Substitutions in a minibinder against a DUF2188 domain-containing protein

The binder covers one face of a helix in the target, a DUF2188 domain-containing protein, together with the strand beside it. This surface has a hydrophobic middle and charged residues toward either end.

Target sequence: MGLAEYMIVSEPDGWTVLHDGNAPHRYDTKEAAFEAAVAAASLAIRQGHEIHVSVPGRDAGNKTALGAKDSQGVQ

Starting binder, 90 residues: SNFIARSYIELIKSIIRFMKDLIADGNLSKEAKLSIVTLIRIVIPLLKIIKGMPGLSKDVQKETEEVEQKFKNFVSMPEVQEIIKKYMNN

Structure prediction before any mutation:
């Protein structure tokens, strides 16, 4: 069908996974949120969806300037 | 199909990148190390699923080999091998 997107989002008191405008669960760690996104993405693939999983901090360990590392086309 | 295989490849790439970013961040917590083990355990069967698919194009087969090599390179890192030995309990 279409593209299923999962975005790991940092919040003041935890982490969440944003999908289709919904973020129903909070996770104590970025790792737990990512694992949940992987599980959801795996199910989406079995249903015939293309997937994208994105994680904030495309910088190396910090919020460096915009365009750091010239990540491919996401600017 | 090629479509499904590419989706699995993209998921695997995201997993490898996330794990590499955890390592690069340094000072890994126990929770981060356990997550790396969990993610490694997820990637292995995903690769097997793709490699078992019939009728993949040459391009997709090459992409699969490349992502498998990236995964093997990651697992071979000394830091990752220590994590595996300690938390995967071989």

The binder's first helix lies across target Phe34, Val38 and Ile45 and reaches the strand, while its second helix sits by target Glu31, Glu35 and Val38. Every structure here is computed, and every verdict on binding comes from a prediction rather than a measurement. Each variant is made from the best design so far, called the parent sequence, and compared with it.

What happens when binder Leu39 goes to Arg and Ile42 to Phe? The predicted effect is strongly negative. In the parent sequence, these second-helix residues rest against target Phe34 and Val38 respectively, whereas the variant cannot be placed reliably on the target. Burying a charge or adding bulk could each disrupt this hydrophobic patch, and the two causes cannot be separated.

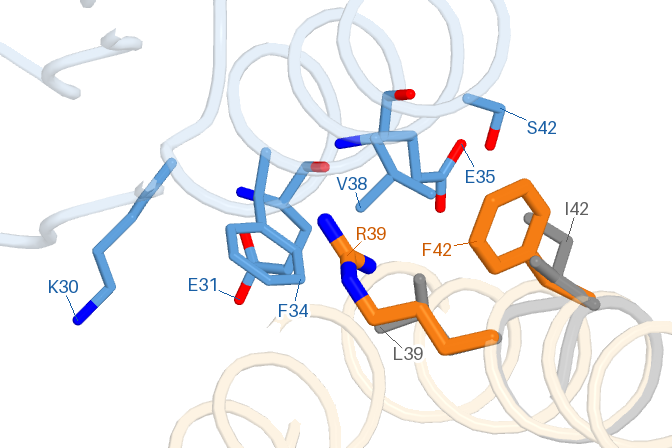
Leu39 to Arg and Ile42 to Phe are overlaid on the parent's pose near target Phe34 and Val38, with old side chains gray, new ones orange and target residues blue. In every panel, a dashed line is a polar contact in that particular model; the text goes by what most predictions agree on, which may be fewer bonds.

How does binder Phe18 to Leu fare? Its predicted effect is large and negative. The ring on the first helix touches target Lys30, Glu31, Phe34 and Val55, and with leucine no dependable binding arrangement emerges. Hydrophobic character alone seems insufficient here without the broad aromatic surface.

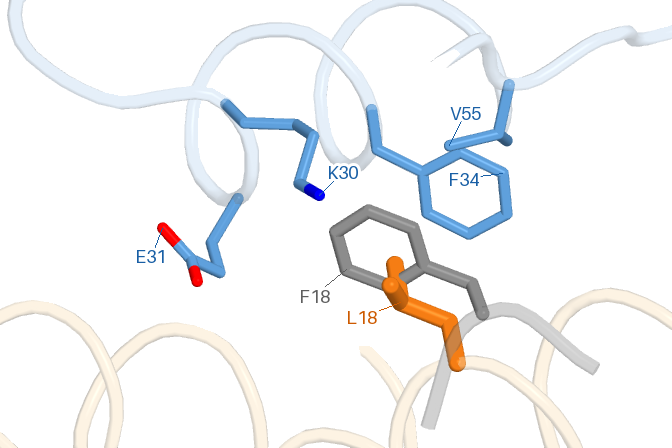
Phe18 to Leu is shown among target Lys30, Glu31, Phe34 and Val55.

What does binder Ser7 to Lys do? It has a strongly negative predicted effect. Serine on the first helix lies against target Ile45, but with lysine the binder's position becomes uncertain. A long, charged side chain may be poorly suited to that spot.

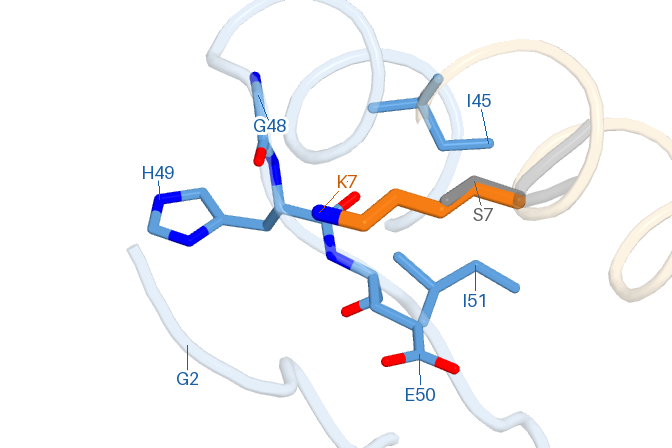
Ser7 to Lys is overlaid on the parent's pose beside target Ile45, Glu50 and Ile51.

What about binder Ser7 to His together with Arg17 to Glu? The predicted effect is again strongly negative. Ser7 originally meets target Ile45 and Arg17 only grazes target Arg58, while the variant's contacts are too uncertain to read. Either the rigid ring or the charge reversal on the first helix could be responsible.

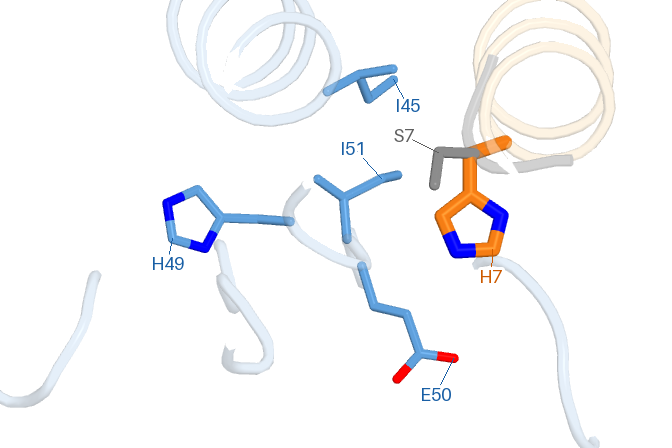
Ser7 to His appears with target Ile45, His49, Glu50 and Ile51.

And binder Ser7 to Gln? The predicted effect is positive, and this variant becomes the parent sequence. Glutamine keeps the contact with target Ile45, reaches Glu50 and hydrogen-bonds to the backbone of Ile51. Its flexible, neutral amide probably suits the strand's edge in a way that short serine, charged lysine and rigid histidine do not.

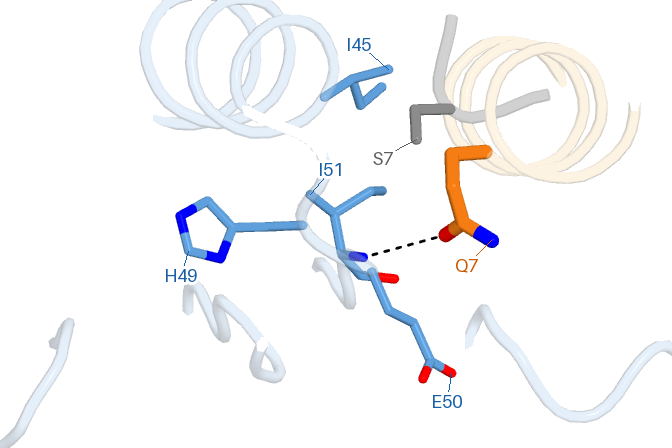
Ser7 to Gln is drawn beside target Ile45, Glu50 and Ile51.

What follows from binder Ile15 to Trp? The prediction is sharply negative. Isoleucine on the first helix nestles against target Phe34 and Val38, whereas tryptophan leaves no trustworthy model of the complex. Its double ring is probably too large for the space.

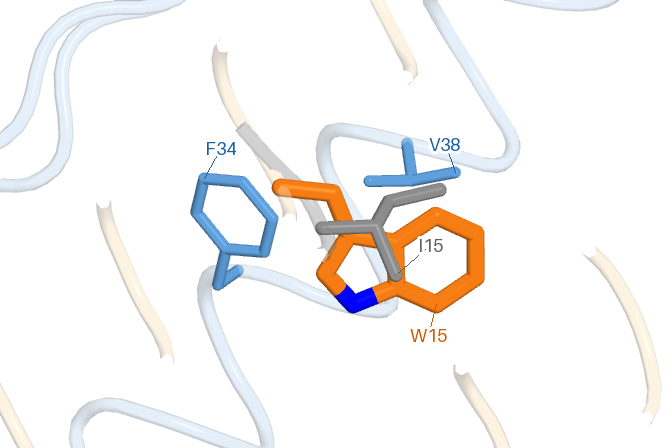
Ile15 to Trp is shown with target Phe34 and Val38.

How does binder Leu22 to Phe compare? Its predicted effect is negative. Both side chains touch target Glu31 from late in the first helix, so the contacts do not explain the difference.

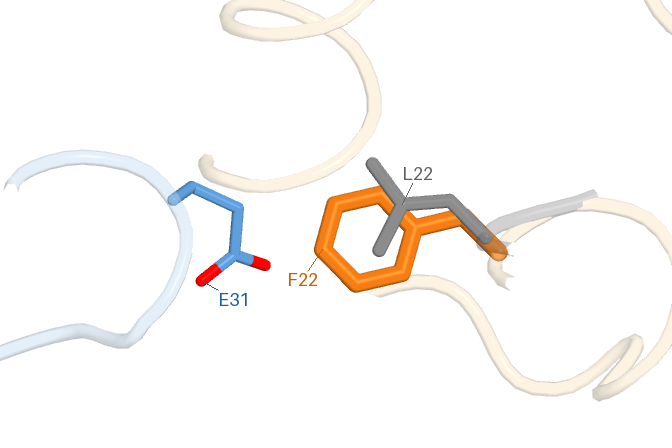
Leu22 to Phe appears next to target Glu31.

What comes of pairing binder Lys13 to Asp with Ala32 to Tyr? Together they have a negative predicted effect. Position 13 makes no lasting target contact in either form, and tyrosine on the second helix touches target Glu31 as alanine does. Nothing in these contacts singles out either substitution.

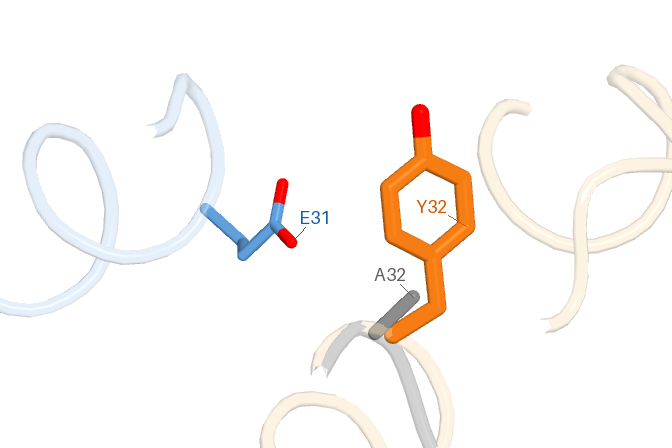
Ala32 to Tyr is drawn with target Glu31.

What if binder Ser14 goes to Val and Phe18 to Lys? The predicted effect is strongly negative. Ser14 only brushes target Phe34 and Val53, while valine settles against target Phe34 and Leu66. Lys18 keeps Phe34 but loses the ring's other packing and brings a positive charge near target Lys30. Lost packing and repulsion are plausible causes, consistent with the leucine result, though valine may contribute.

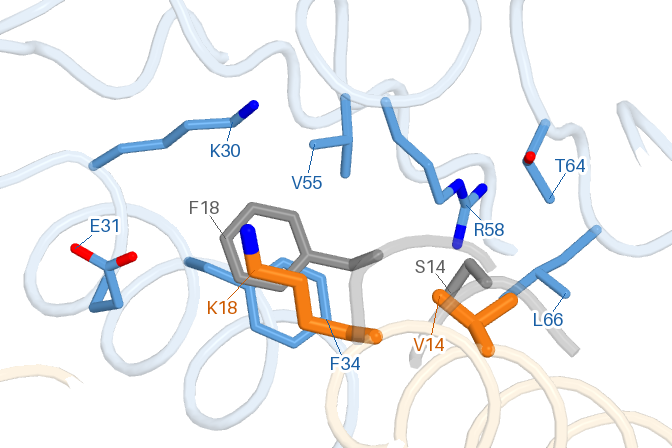
Ser14 to Val and Phe18 to Lys appear among target Lys30, Phe34, Val55 and Leu66.

What does binder Asp59 to Lys change? The predicted effect is neutral, and the parent sequence stays. Neither side chain at this third-helix position holds a contact with the target, which may be why the charge reversal is tolerated.

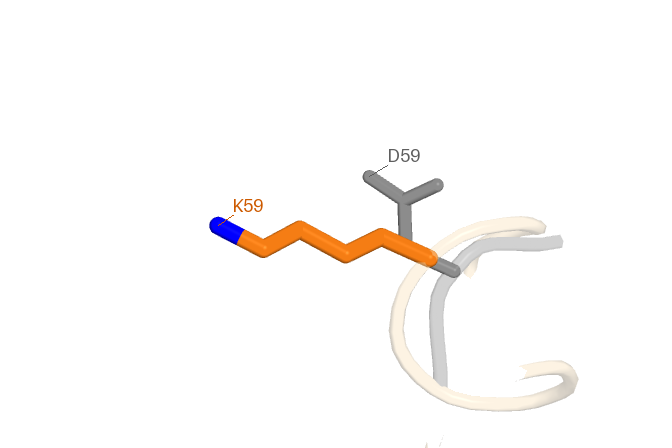
Asp59 to Lys is shown with no target residue near enough to draw.

How does binder Leu11 to Ile turn out? The predicted effect is negative by a wide margin. Leucine on the first helix touches target Val38, Ala41, Ser42, Ile45 and Ile51. Isoleucine loses Ser42 and Ile51, and binder Ile42 also loses its packing against target Val38. Branching closer to the backbone apparently spoils the fit between the target's helix and strand.

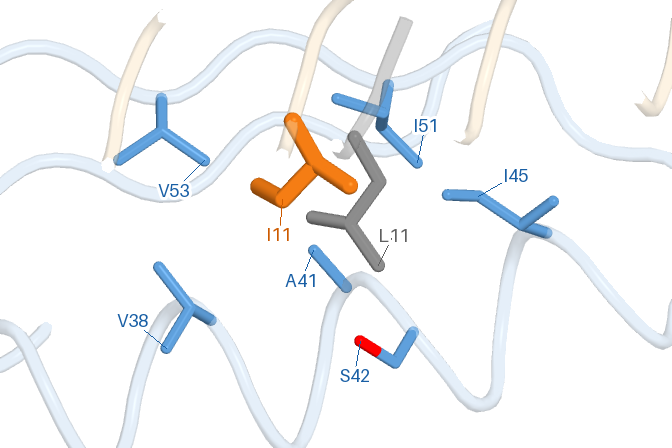
Leu11 to Ile is drawn among target Val38, Ala41, Ser42, Ile45 and Ile51.

What results from binder Tyr8 to Glu with Ser35 to Asn? The pair has a strongly negative predicted effect. Position 8 still touches target Ile45. Asn35 retains serine's contact with target Glu31 and its hydrogen bond to target Glu35, and adds a bond to the Glu31 backbone. These contacts leave the decline unexplained, although a carboxylate may be a poor replacement for a ring beside Ile45.

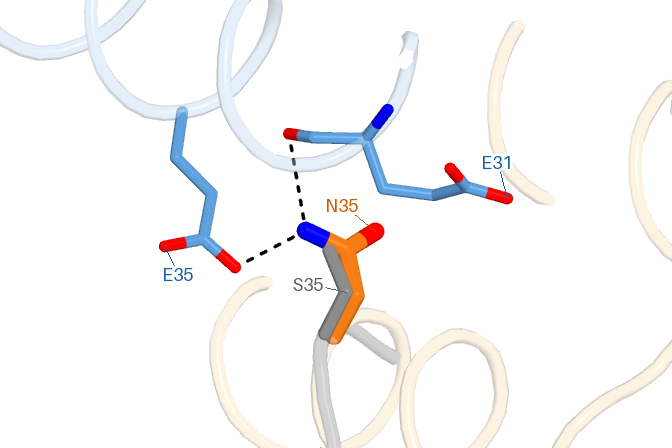
Ser35 to Asn is shown with target Glu31 and Glu35.

And binder Arg17 to Asn? The predicted effect is about neutral, so the substitution is not kept. In the current parent sequence, arginine skims target Gly61 and Asn62, while asparagine meets target Gln72. These peripheral contacts seem to matter little.

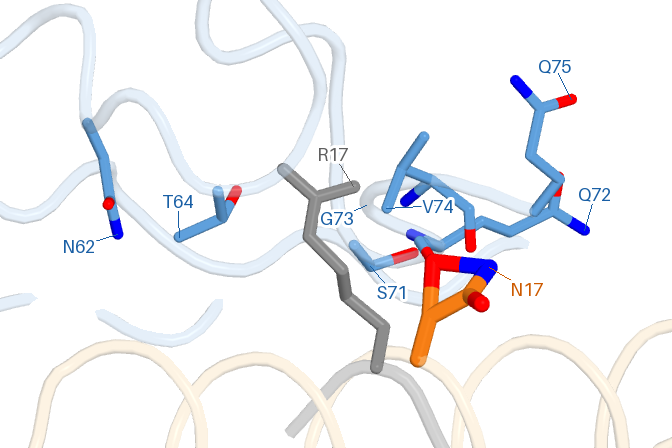
Arg17 to Asn appears near target Asn62, Thr64 and Gln72.

What is the effect of binder Lys70 to Glu? It is predicted to be neutral, leaving the parent sequence in place. This third-helix position has no persistent target contact with either charge.

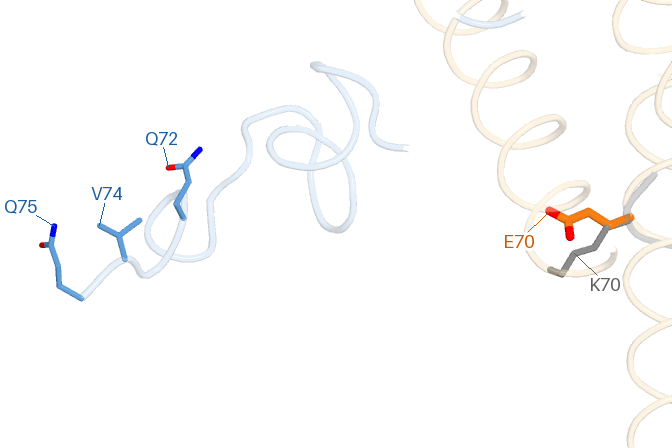
Lys70 to Glu is drawn with target Gln72, Val74 and Gln75.

What happens with binder Glu10 to Lys? The predicted effect is positive, and the substitution joins the parent sequence. Glutamate on the first helix has no stable partner on the target. Lysine forms a salt bridge with target Glu50, lies against Ile51 and hydrogen-bonds to its backbone, so complementary charge and reach probably explain the gain. Elsewhere, binder Glu31 comes into contact with target Thr29.

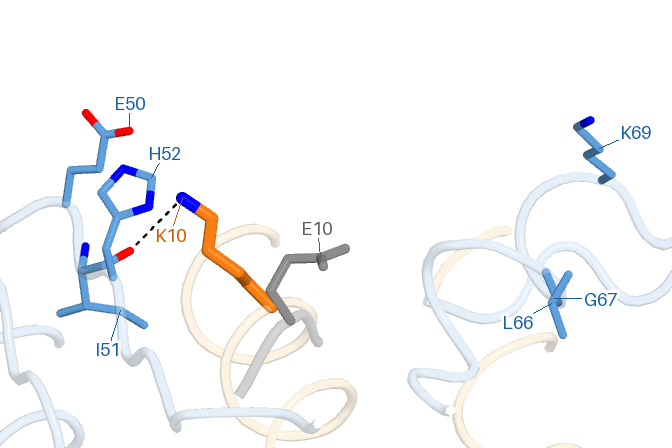
Glu10 to Lys is shown beside target Glu50, Ile51 and His52.

How do binder Glu31 to Arg and Leu46 to Phe fare together? Their predicted effect is positive, and both are carried forward. Arg31 gives up glutamate's hydrogen bond to target Thr29 but still touches it, and adds packing against target Glu31 and a salt bridge with target Glu35. Farther along the second helix, Phe46 rests on target Ser42, which leucine scarcely reaches. Better charge matching, fuller packing or both could account for the result.

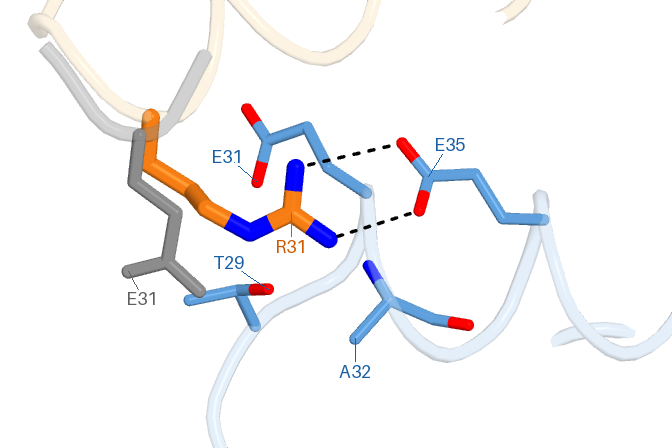
Glu31 to Arg on the binder appears with target Thr29, Glu31, Ala32 and Glu35.

What does binder Ile4 to Met do? The predicted effect is essentially neutral, and isoleucine stays. Near the start of the first helix, it only grazes target Ile45, and methionine makes similarly faint contact with target Ile45 and Arg46.

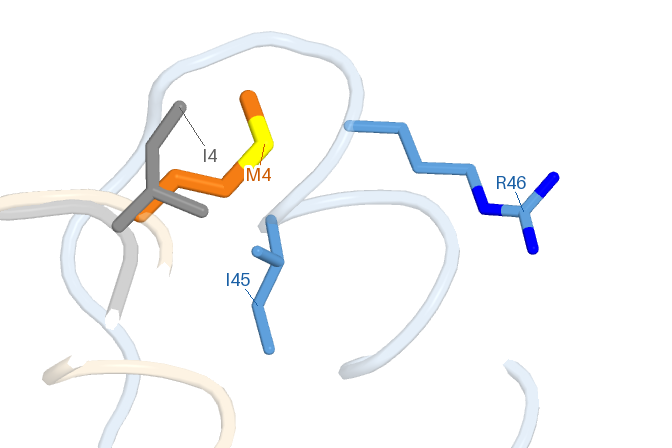
Ile4 to Met is drawn near target Ile45 and Arg46.

What about binder Ile42 to Leu? This too is neutral in the prediction and is not adopted. Leucine loosens the contact with target Val38, while binder Arg31 gains one with target Ala32, perhaps offsetting the loss.

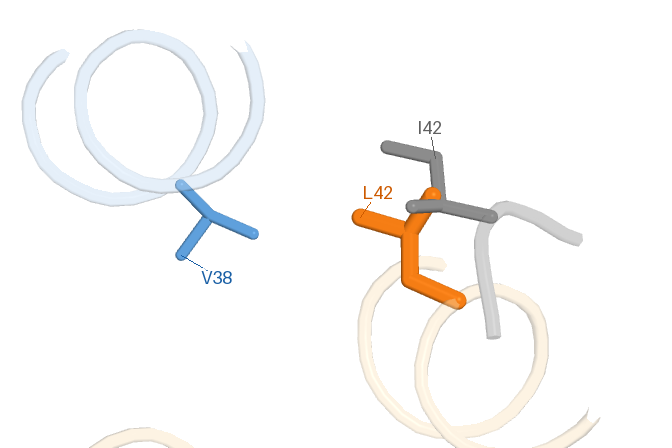
Ile42 to Leu is shown beside target Val38.

The best design overall carries Ser7 to Gln, Glu10 to Lys, Glu31 to Arg and Leu46 to Phe. Relative to the start, their combined predicted effect is strongly positive, and the interface is modelled with confidence.

Final sequence: SNFIARQYIKLIKSIIRFMKDLIADGNLSKRAKLSIVTLIRIVIPFLKIIKGMPGLSKDVQKETEEVEQKFKNFVSMPEVQEIIKKYMNN

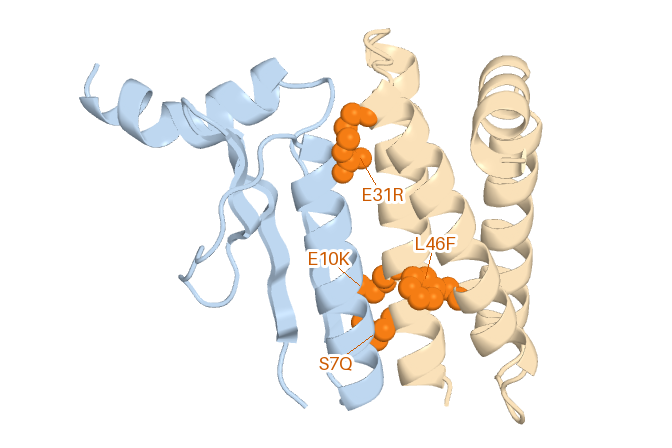
The whole final complex shows the target in pale blue, the binder in pale orange and the side chains that differ from the start as orange spheres.

What, then, does this target want from a binder? The predictions favor a closely fitted hydrophobic center: binder Leu11 between the target's helix and strand, Ile15 against target Phe34 and Val38, and aromatic Phe18 reaching target Val55. Binder Tyr8, Leu39 and Ile42 extend this packing, with leucine also tolerated at position 42. At the strand, they favor binder Gln7 and Lys10, which bond to the backbone of target Ile51 while lysine pairs with target Glu50. On the second helix, Arg31 by target Glu35 and Phe46 by target Ser42 are favored as a pair.

The predictions argue against altered branching at binder position 11, a large ring at 15, loss of the ring at 18, phenylalanine at 22 and lysine at 7. Charges at binder positions 8, 18 and 39 also look risky, though each appears only alongside another substitution. The changes tried at binder positions 59 and 70, away from the interface, make little difference to predicted binding.